Client: A tryptophan on one of the target's helices sits among arginines, facing our antibody Fv. The target is the bacterial UPF0102 protein AUH29_15655.

Target sequence: MDERRSADRRRSVGQAAEEAAARCLERAGLTVVARNVRLPEGEIDLVCRQRDLVVFVEVKCRRADWGEAPAAAVSWRKQRRLVRLAQHYLKWKRLETARCRFDVVAVTLDAQGGSHVRHIPAAFDASGIA

Starting design: VH: EVQLVESGGGLVQPGGSLRLSCAASGFNIEYYDMSWVRQAPGKGLEWVANIEGGDDSTYYLDSLKGRFTISRDNAKNSLYLQMNSLRAEDTAVYYCARAPSLFVEEEIPWGQGTLVTVSS VL: DIQMTQSPSSLSASVGDRVTITCRASQGIYSFLAWYQQKPGKAPKLLLYAASKLQSGVPSRFSGSGSGTDFTLTISSLQPEDFATYYCQQAWSDTETFGQGTKVEIK

Co-folded model of the target and the binder:
């Protein structure tokens, strides 16, 4: 029985995976404006902008030797946490009327320091969350 | 290939205890959110409990808190439901299931169910 | 807890009919809603998630729409294998409540 701060749980993202994700997002035309945004409910991995669109990004990382792809799986509880964090961020930054989008970046790291990056734009819909 | 198999159901008297097991194969249970869902005879589905993948955070139907405990043994690739202080209204088929997630292309597995009957 | 109210509770339909089932949430859940199909004696099967996204292997005659509080499952042309009970489930709150079900029977 743990009433622990599940809404405050921080998602752990490796520095290499996050940097690979940021480069991928910038090649896709997004500007990374914030990283590892810590809020009472938890952490947002990356926040990006594209004109007046605010994009909230979850970075999922695996090492190549973990077998199939936990990095690609984002449960609806994790999606819900990101939506709640985004609501807090939008109020904090006074962006309640901004359009927003939720993206996932799956990063697979190999033993040689290389990375494979899969960007999934608009991975889930939470329109009108302000 | 991906499969969940429940066991441990049976007849138990009110106030008794029972532990349900769910053996997973074809995927690593550690990385997925897992659920127990029950269905009383002739009734609809009722969510019971969830345990998060990677982080063992647990969630319960409010009326079951304190009586039921969901847990996972990653070494055995198995999910459990410990049920204490059982009541007649707990009589149901109990299913284990993998919660839906993005980017998994195979069918989301549910077990076949195991019947728990609470009767004197 | 968020209550999920389905309607109708049951319906009778013929092969080829268009069938519509609704689900209403007691508060906004955005698109955090799933639809399941259950046949007698079998475990439920996920049809749609995120209100409208079709699970792999599910025929395209199934579709979903809605966000917020009002959601619809549509079967565009009912087939013999579609006679079953259908459930919605919200996943927005910590308690993941189901609707009470809609039984679709052959006329």
């Amino acid at each position: 029985m743990d009433e622990r701060r599940s809404a405050d749980r921080r998602r752990s993202v490796g520095q290499a995976a996050e940097e690979a994700a940021a480069r991928c997002l910038e090649r896709a035309g997004l500007t990374v404006v914030a990283r590892n945004v810590r809020l009472p409910e938890g952490e947002i991995d990356l926040v990006c902008r594209q004109r007046d669109l605010v994009v909230f990004v979850e970075v999922k990382c695996r090492r190549a030797d973990w077998g199939e792809a936990p990095a690609a799986a984002v449960s609806w509880r994790k999606q819900r946490r990101l939506v709640r964090l985004a609501q807090h961020y939008l109020k904090w930054k006074r962006l309640e009327t901004a359009r927003c989008r939720f993206d996932v970046v799956a990063v697979t790291l190999d033993a040689q320091g290389g990375s494979h990056v899969r960007h999934i734009p608009a991975a889930f819909d939470a329109s009108g969350i302000a | 290939e991906v499969q969940l198999v429940e066991s441990g159901g049976g007849l138990v008297q009110p106030g008794g205890s029972l532990r349900l097991s769910c053996a997973a194969s074809g995927f690593n249970i550690e990385y997925y959110d897992m659920s127990w869902v029950r269905q009383a005879p002739g009734k609809g589905l009722e969510w019971v409990a969830n345990i998060e993948g990677g982080d063992d955070s647990t969630y319960y139907l409010d009326s079951l808190k304190g009586r039921f405990t969901i847990s996972r043994d990653n070494a055995k690739n198995s999910l459990y439901l410990q049920m204490n202080s059982l009541r007649a209204e707990d009589t149901a088929v109990y299913y284990c299931a993998r919660a839906p997630s993005l980017f998994v292309e195979e069918e989301i597995p549910w077990g076949q169910g195991t019947l728990v009957t609470v009767s004197s | 807890d968020i209550q999920m109210t389905q309607s109708p509770s049951s319906l009778s339909a013929s092969v080829g009919d268009r069938v519509t089932i609704t689900c209403r949430a007691s508060q906004g859940i955005y698109s955090f809603l799933a639809w399941y199909q259950q046949k007698p004696g079998k475990a439920p099967k996920l049809l749609l998630y995120a209100a409208s996204k079709l699970q792999s292997g599910v025929p395209s005659r199934f579709s979903g729409s809605g966000s917020g509080t009002d959601f619809t499952l549509t079967i565009s042309s009912l087939q013999p294998e579609d006679f079953a009970t259908y459930y919605c489930q919200q996943a927005w709150s910590d308690t993941e409540t189901f609707g009470q079900g809609t039984k679709v029977e052959i006329k």

Consultant: That is W76, numbering sequentially along each chain. Antibody residues are marked heavy-chain or light-chain; the rest are the target's. Every structure and outcome here is computed, not measured. Each variant is compared with the running best, initially the starting design.

Client: What about heavy-chain S101->N with light-chain Y30->L? The serine grazes target A73, V74 and S75; the tyrosine hydrogen-bonds to Q87 and rests on I129.

Consultant: Predicted binding is about the same, so neither is kept. Asparagine packs against A73, while leucine loses the hydrogen bond and only brushes the target. The effects may cancel.

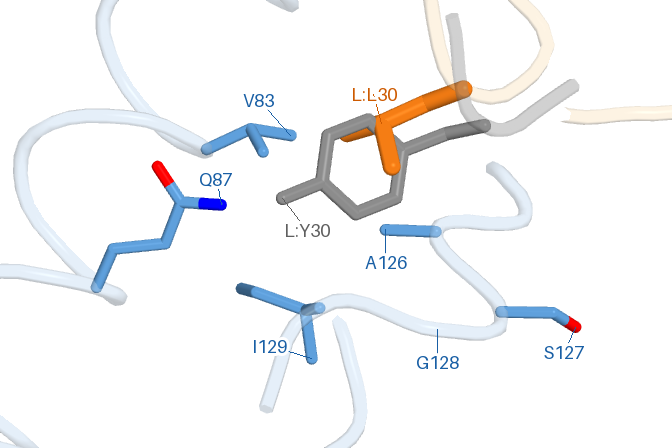
Light-chain Y30->L near target V83, Q87 and I129, with the old side chain gray, the new one orange and target residues blue. Only one of the repeated predictions is pictured each time, with dashes for its possible hydrogen bonds; the discussion ignores those that don't recur across predictions.

Client: And heavy-chain S57->T with L102->Y? The serine has no steady contact; the leucine pairs backbones with target V74 and touches Q79 and F124.

Consultant: The calculation is indifferent, and neither carries forward. Threonine stays clear and tyrosine repeats leucine's contacts, suggesting room for a ring.

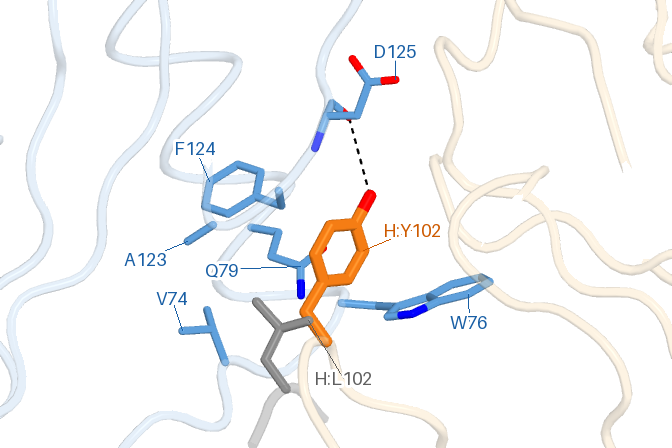
Heavy-chain L102->Y beside target V74, Q79 and F124.

Client: Heavy-chain Y31 in CDR-H1 makes no lasting contact. What does Y31->G do?

Consultant: The predicted effect is neutral, so tyrosine stays. Glycine makes no contact either, although light-chain S31 gains a hydrogen bond to target D125's backbone. The tyrosine apparently contributes little.

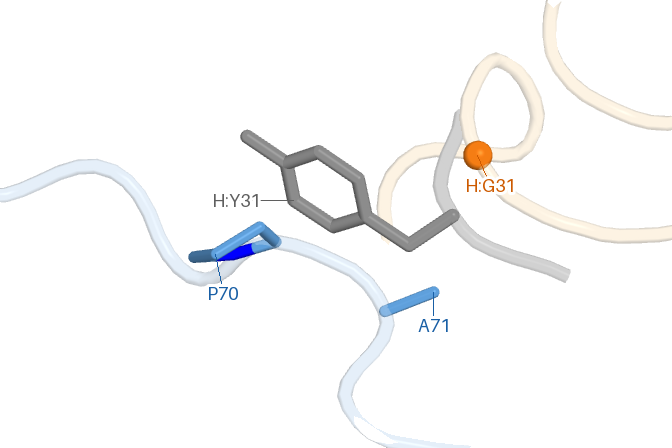
Heavy-chain Y31->G near target P70 and A71.

Client: Suppose heavy-chain Y31->F comes with G53->E, where the glycine just brushes target K78?

Consultant: That is a predicted gain and becomes the running best. Phenylalanine packs against target W66 and A69, and glutamate edges toward K60. Dropping the hydroxyl may ease burial, and an acid suits this basic surface, but neither replacement can be credited separately.

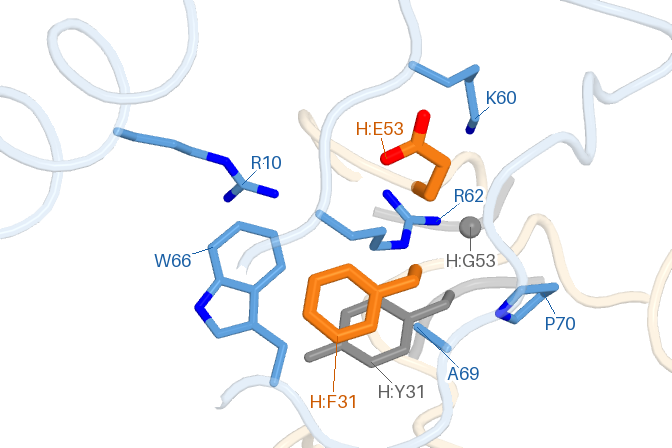
Heavy-chain Y31->F and G53->E with target K60, R62, W66 and A69.

Client: Light-chain A91 in CDR-L3 lies against target W76. How does A91->L fare?

Consultant: The modelled interface is no better or worse, and alanine remains. Leucine also touches W76; light-chain F32 gains contact with that ring while light-chain A34 loses it, seemingly an even trade.

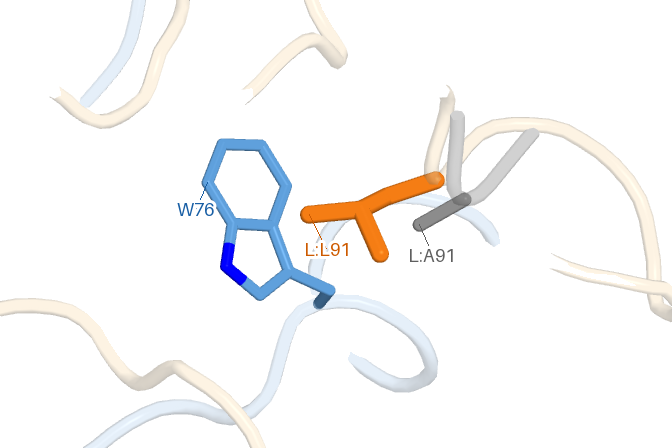
Light-chain A91->L against target W76.

Client: What if light-chain A91->L joins heavy-chain P100->I and S101->H? The alanine and proline touch target W76, the serine A73.

Consultant: This variant is predicted to bind more tightly, and all three enter the running best. Each position keeps its partner, while light-chain F32 and A50 meet W76 and light-chain A34 withdraws. A snugger hydrophobic enclosure is plausible. Leucine alone is neutral, so the heavy-chain replacements seem to matter, perhaps together with it.

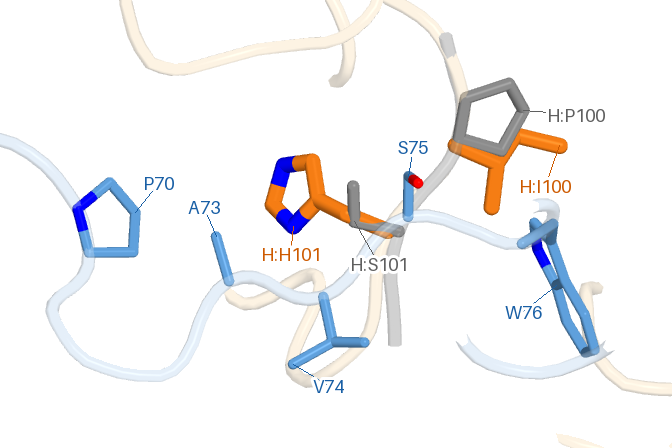
Heavy-chain P100->I and S101->H beside target A73 and W76.

Client: And heavy-chain N28->S, at a position with no stable contact?

Consultant: There is no predicted change, so it is set aside. Serine hydrogen-bonds to target E68, and heavy-chain F103 touches V74. A peripheral hydrogen bond may merely replace one to water.

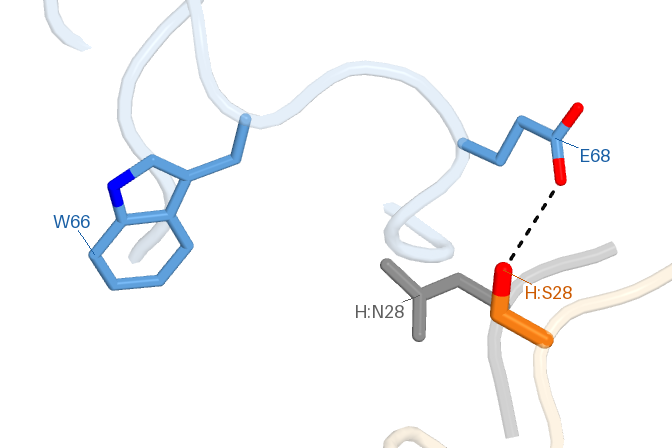
Heavy-chain N28->S near target W66 and E68.

Client: Light-chain E96 forms a salt bridge with target R77. What happens with E96->Q?

Consultant: The predicted loss is large, and glutamate stays. Glutamine holds no steady contact. Heavy-chain E52 switches from R81 to R77, and heavy-chain N50 leaves R77. With shape nearly conserved, the missing charge is the likely cause.

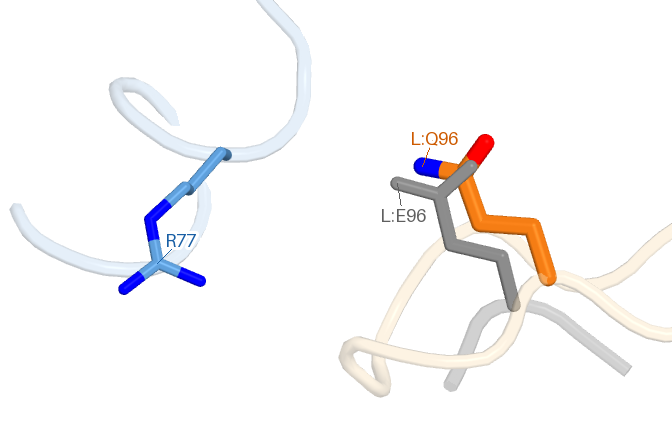
Light-chain E96->Q facing target R77.

Client: How about light-chain S93->T? Its backbone hydrogen-bonds to target R80.

Consultant: Predicted binding holds level, and serine is retained. Threonine makes the same bond, probably because a backbone contact asks little of the side chain.

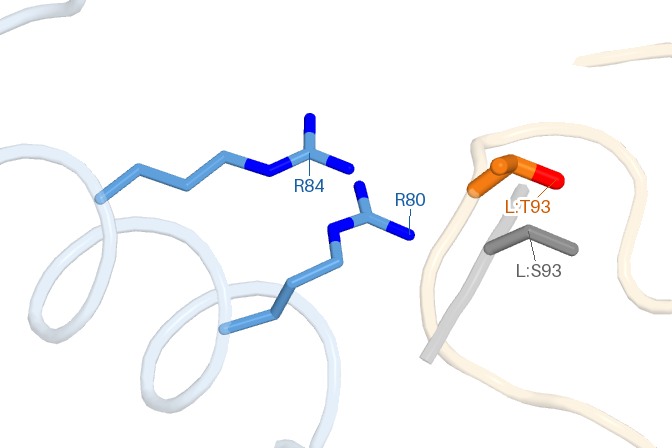
Light-chain S93->T near target R80 and R84.

Client: Consider heavy-chain L102->P with light-chain D94->L. The leucine pairs backbones with target V74 and packs there and on Q79, A123 and F124. The aspartate bridges R77 and R80, with a backbone bond to R77.

Consultant: The pair is strongly disfavored by the calculation and dropped. No reliable binding arrangement emerges, so contacts cannot explain it. Proline lacks a backbone NH and leucine lacks charge; either could be responsible.

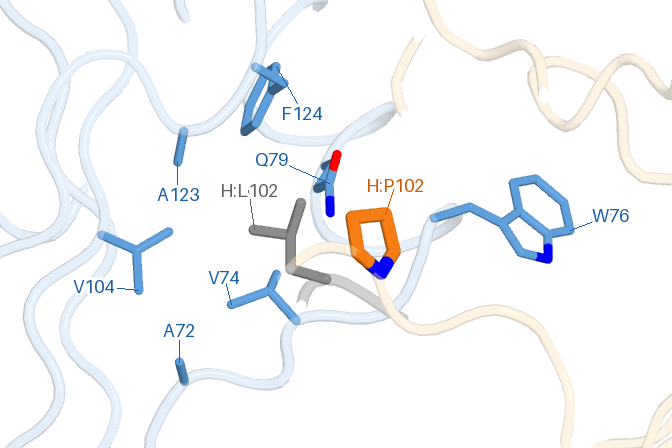
Heavy-chain L102->P with target V74, Q79, A123 and F124.

Client: Heavy-chain I100 and light-chain L91 both touch target W76. What about I100->S and L91->A?

Consultant: The modelled interface deteriorates, so neither is adopted. Both still touch W76, serine adding a backbone hydrogen bond, but light-chain A50 lets go. Smaller side chains probably enclose the ring less well, despite new contacts from heavy-chain E105 to R118 and light-chain Y30 to A126.

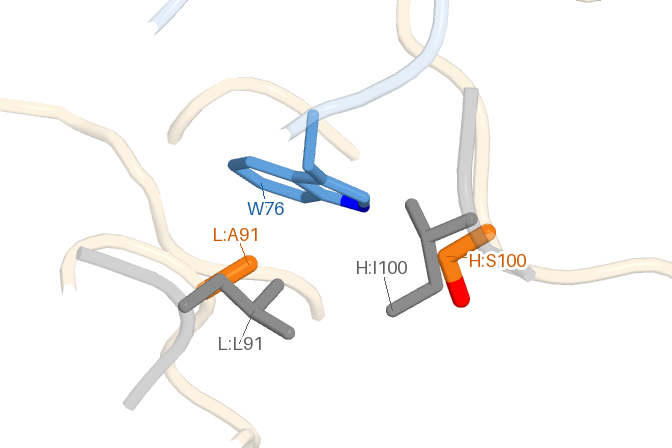
Heavy-chain I100->S and light-chain L91->A around target W76.

Client: And light-chain T95->P? The threonine has no persistent target contact.

Consultant: The predicted effect is positive, and this becomes the running best. Proline makes no contact either, but light-chain E96 and the light-chain L91 backbone now engage target R80, and heavy-chain Y59 hydrogen-bonds to R81. Some packing on W76 and R77 goes. Proline may hold CDR-L3 in a shape that suits the arginines.

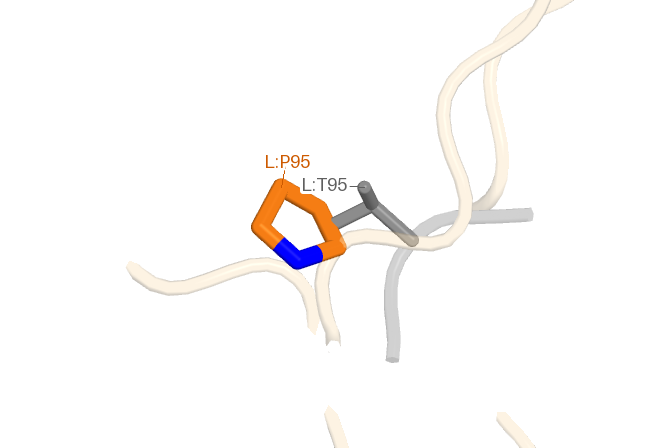
Light-chain T95->P, with no target residue close enough to be drawn.

Client: Take heavy-chain D33->E with I100->Y. The aspartate hydrogen-bonds to target S75 and bridges K78; the isoleucine pairs backbones with W76.

Consultant: The calculation shows no preference, so the running best stands. Glutamate bridges R77 instead, and tyrosine packs against W76, as does light-chain F32. Lost bonds elsewhere, to K60, R80 and R81, may offset that.

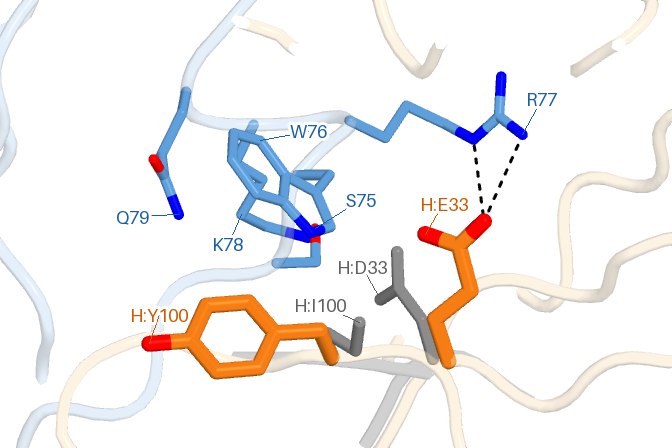
Heavy-chain D33->E and I100->Y beside target S75, W76, R77 and K78.

Client: What of light-chain L91->Y? Leucine touches target W76, and its backbone bonds to R80.

Consultant: It is predicted to bind more weakly, so leucine stays. Tyrosine keeps both contacts and heavy-chain N50 gains a hydrogen bond to R77, but light-chain E96 loses its bridge to R80. The larger ring may disturb the loop's fit.

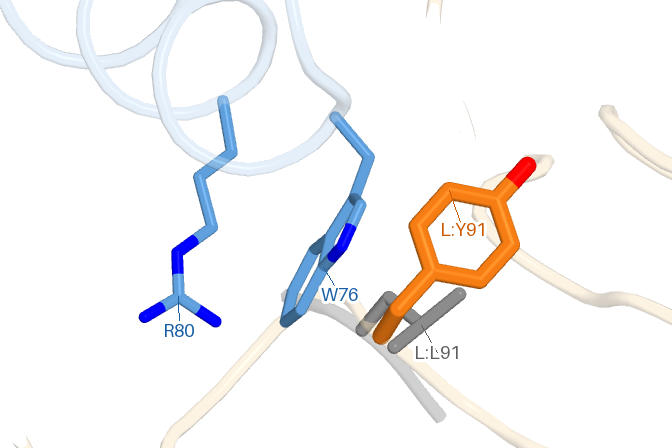
Light-chain L91->Y with target W76 and R80.

Client: How do heavy-chain Y32->F, L102->I and F103->L do together? The tyrosine skims target E68, the leucine pairs backbones with V74 and contacts V104 and A123, and the phenylalanine touches I120.

Consultant: The predicted effect is negligible, and none is kept. The new phenylalanine meets P70; isoleucine keeps the V74 bond and touches Q79, A123 and F124; the new leucine covers A72, V104 and I120. This patch seems to accept various hydrophobic shapes.

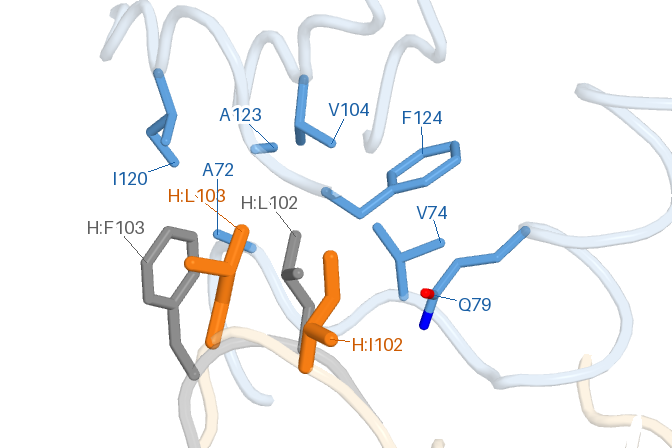
Heavy-chain L102->I and F103->L against target V74, V104, I120 and A123.

Client: And heavy-chain F31->N with light-chain F32->H? The first ring lies on target R62, W66 and E68, the second on Q79, R80 and V83.

Consultant: The modelled interface deteriorates sharply, and both phenylalanines stay. The antibody shifts: asparagine retains only R62, and histidine moves to W76. Light-chain Y30 loses Q87 and light-chain W92 loses V83, though new packing appears on W76 and G128. Polar replacements probably cover these surfaces poorly, but the blame cannot be divided.

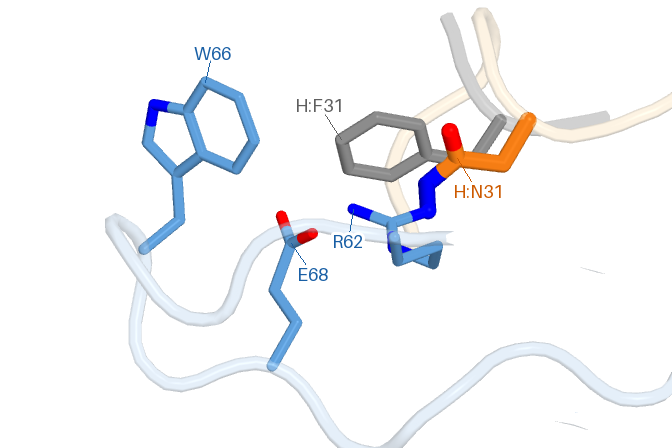
Heavy-chain F31->N near target R62, W66 and E68.

Client: What about heavy-chain Y32->F and L102->K with light-chain D94->N? The tyrosine skims target E68, the leucine holds V74, V104 and A123, and the aspartate bridges R77 and R80.

Consultant: That is a large predicted loss, and none carries forward. The placement is too uncertain to read contacts from. Heavy-chain Y32->F also appears in a neutral variant, so suspicion falls on lysine in a hydrophobic patch, the lost acid, or both.

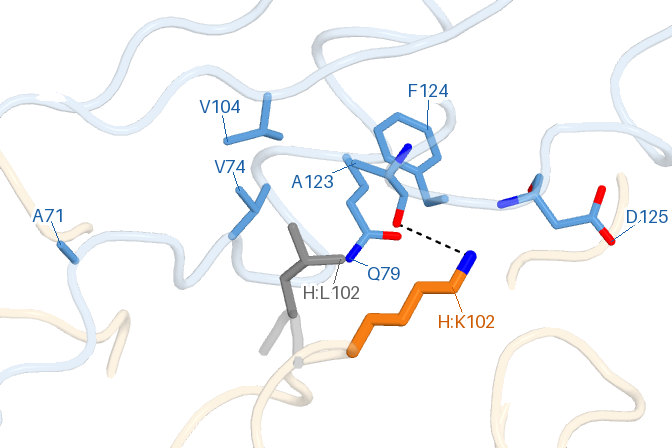
Heavy-chain L102->K with target V74, V104, A123 and F124.

Client: Which design is best overall?

Consultant: The one with heavy-chain Y31->F, G53->E, P100->I and S101->H, plus light-chain A91->L and T95->P. It is predicted to bind far more tightly than the start, with a confidently modelled interface.

Final design: VH: EVQLVESGGGLVQPGGSLRLSCAASGFNIEFYDMSWVRQAPGKGLEWVANIEEGDDSTYYLDSLKGRFTISRDNAKNSLYLQMNSLRAEDTAVYYCARAIHLFVEEEIPWGQGTLVTVSS VL: DIQMTQSPSSLSASVGDRVTITCRASQGIYSFLAWYQQKPGKAPKLLLYAASKLQSGVPSRFSGSGSGTDFTLTISSLQPEDFATYYCQQLWSDPETFGQGTKVEIK

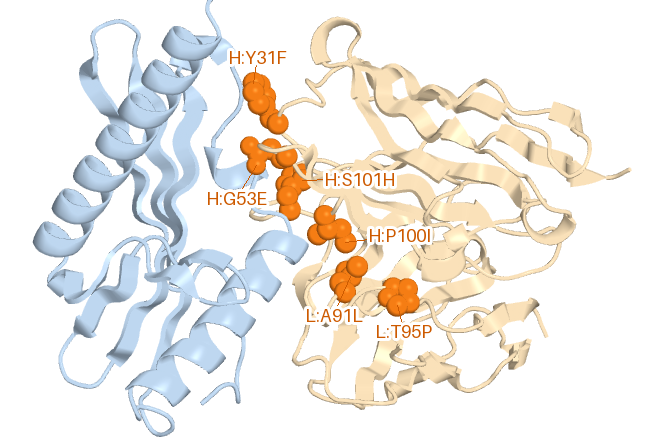
The whole final complex, target pale blue and binder pale orange, with side chains that differ from the start as orange spheres.

Client: So what does this target want?

Consultant: The predictions favor acids facing its basic residues: light-chain D94 and E96 for R77 and R80, and heavy-chain D33, E52 and E53 around K78, with the glutamates also reaching R81 and K60. Light-chain E96 has the clearest individual support, and light-chain P95 appears to help position it.

They also favor medium hydrophobic side chains around target W76, as in heavy-chain I100 and light-chain L91. Heavy-chain positions 102 and 103 suit hydrophobic residues against V74, V104, I120 and A123, with the backbone bond to V74 preserved. Aromatic rings fit at heavy-chain F31 against W66, and at light-chain F32 and W92 against R80 and V83.

The calculation disfavors neutralizing light-chain E96, putting tyrosine at light-chain position 91, shrinking both residues around W76, and making heavy-chain F31 and light-chain F32 polar together. Also avoid proline or lysine at heavy-chain position 102 and removal of the light-chain D94 charge, although those predicted losses come only from variants that change both positions.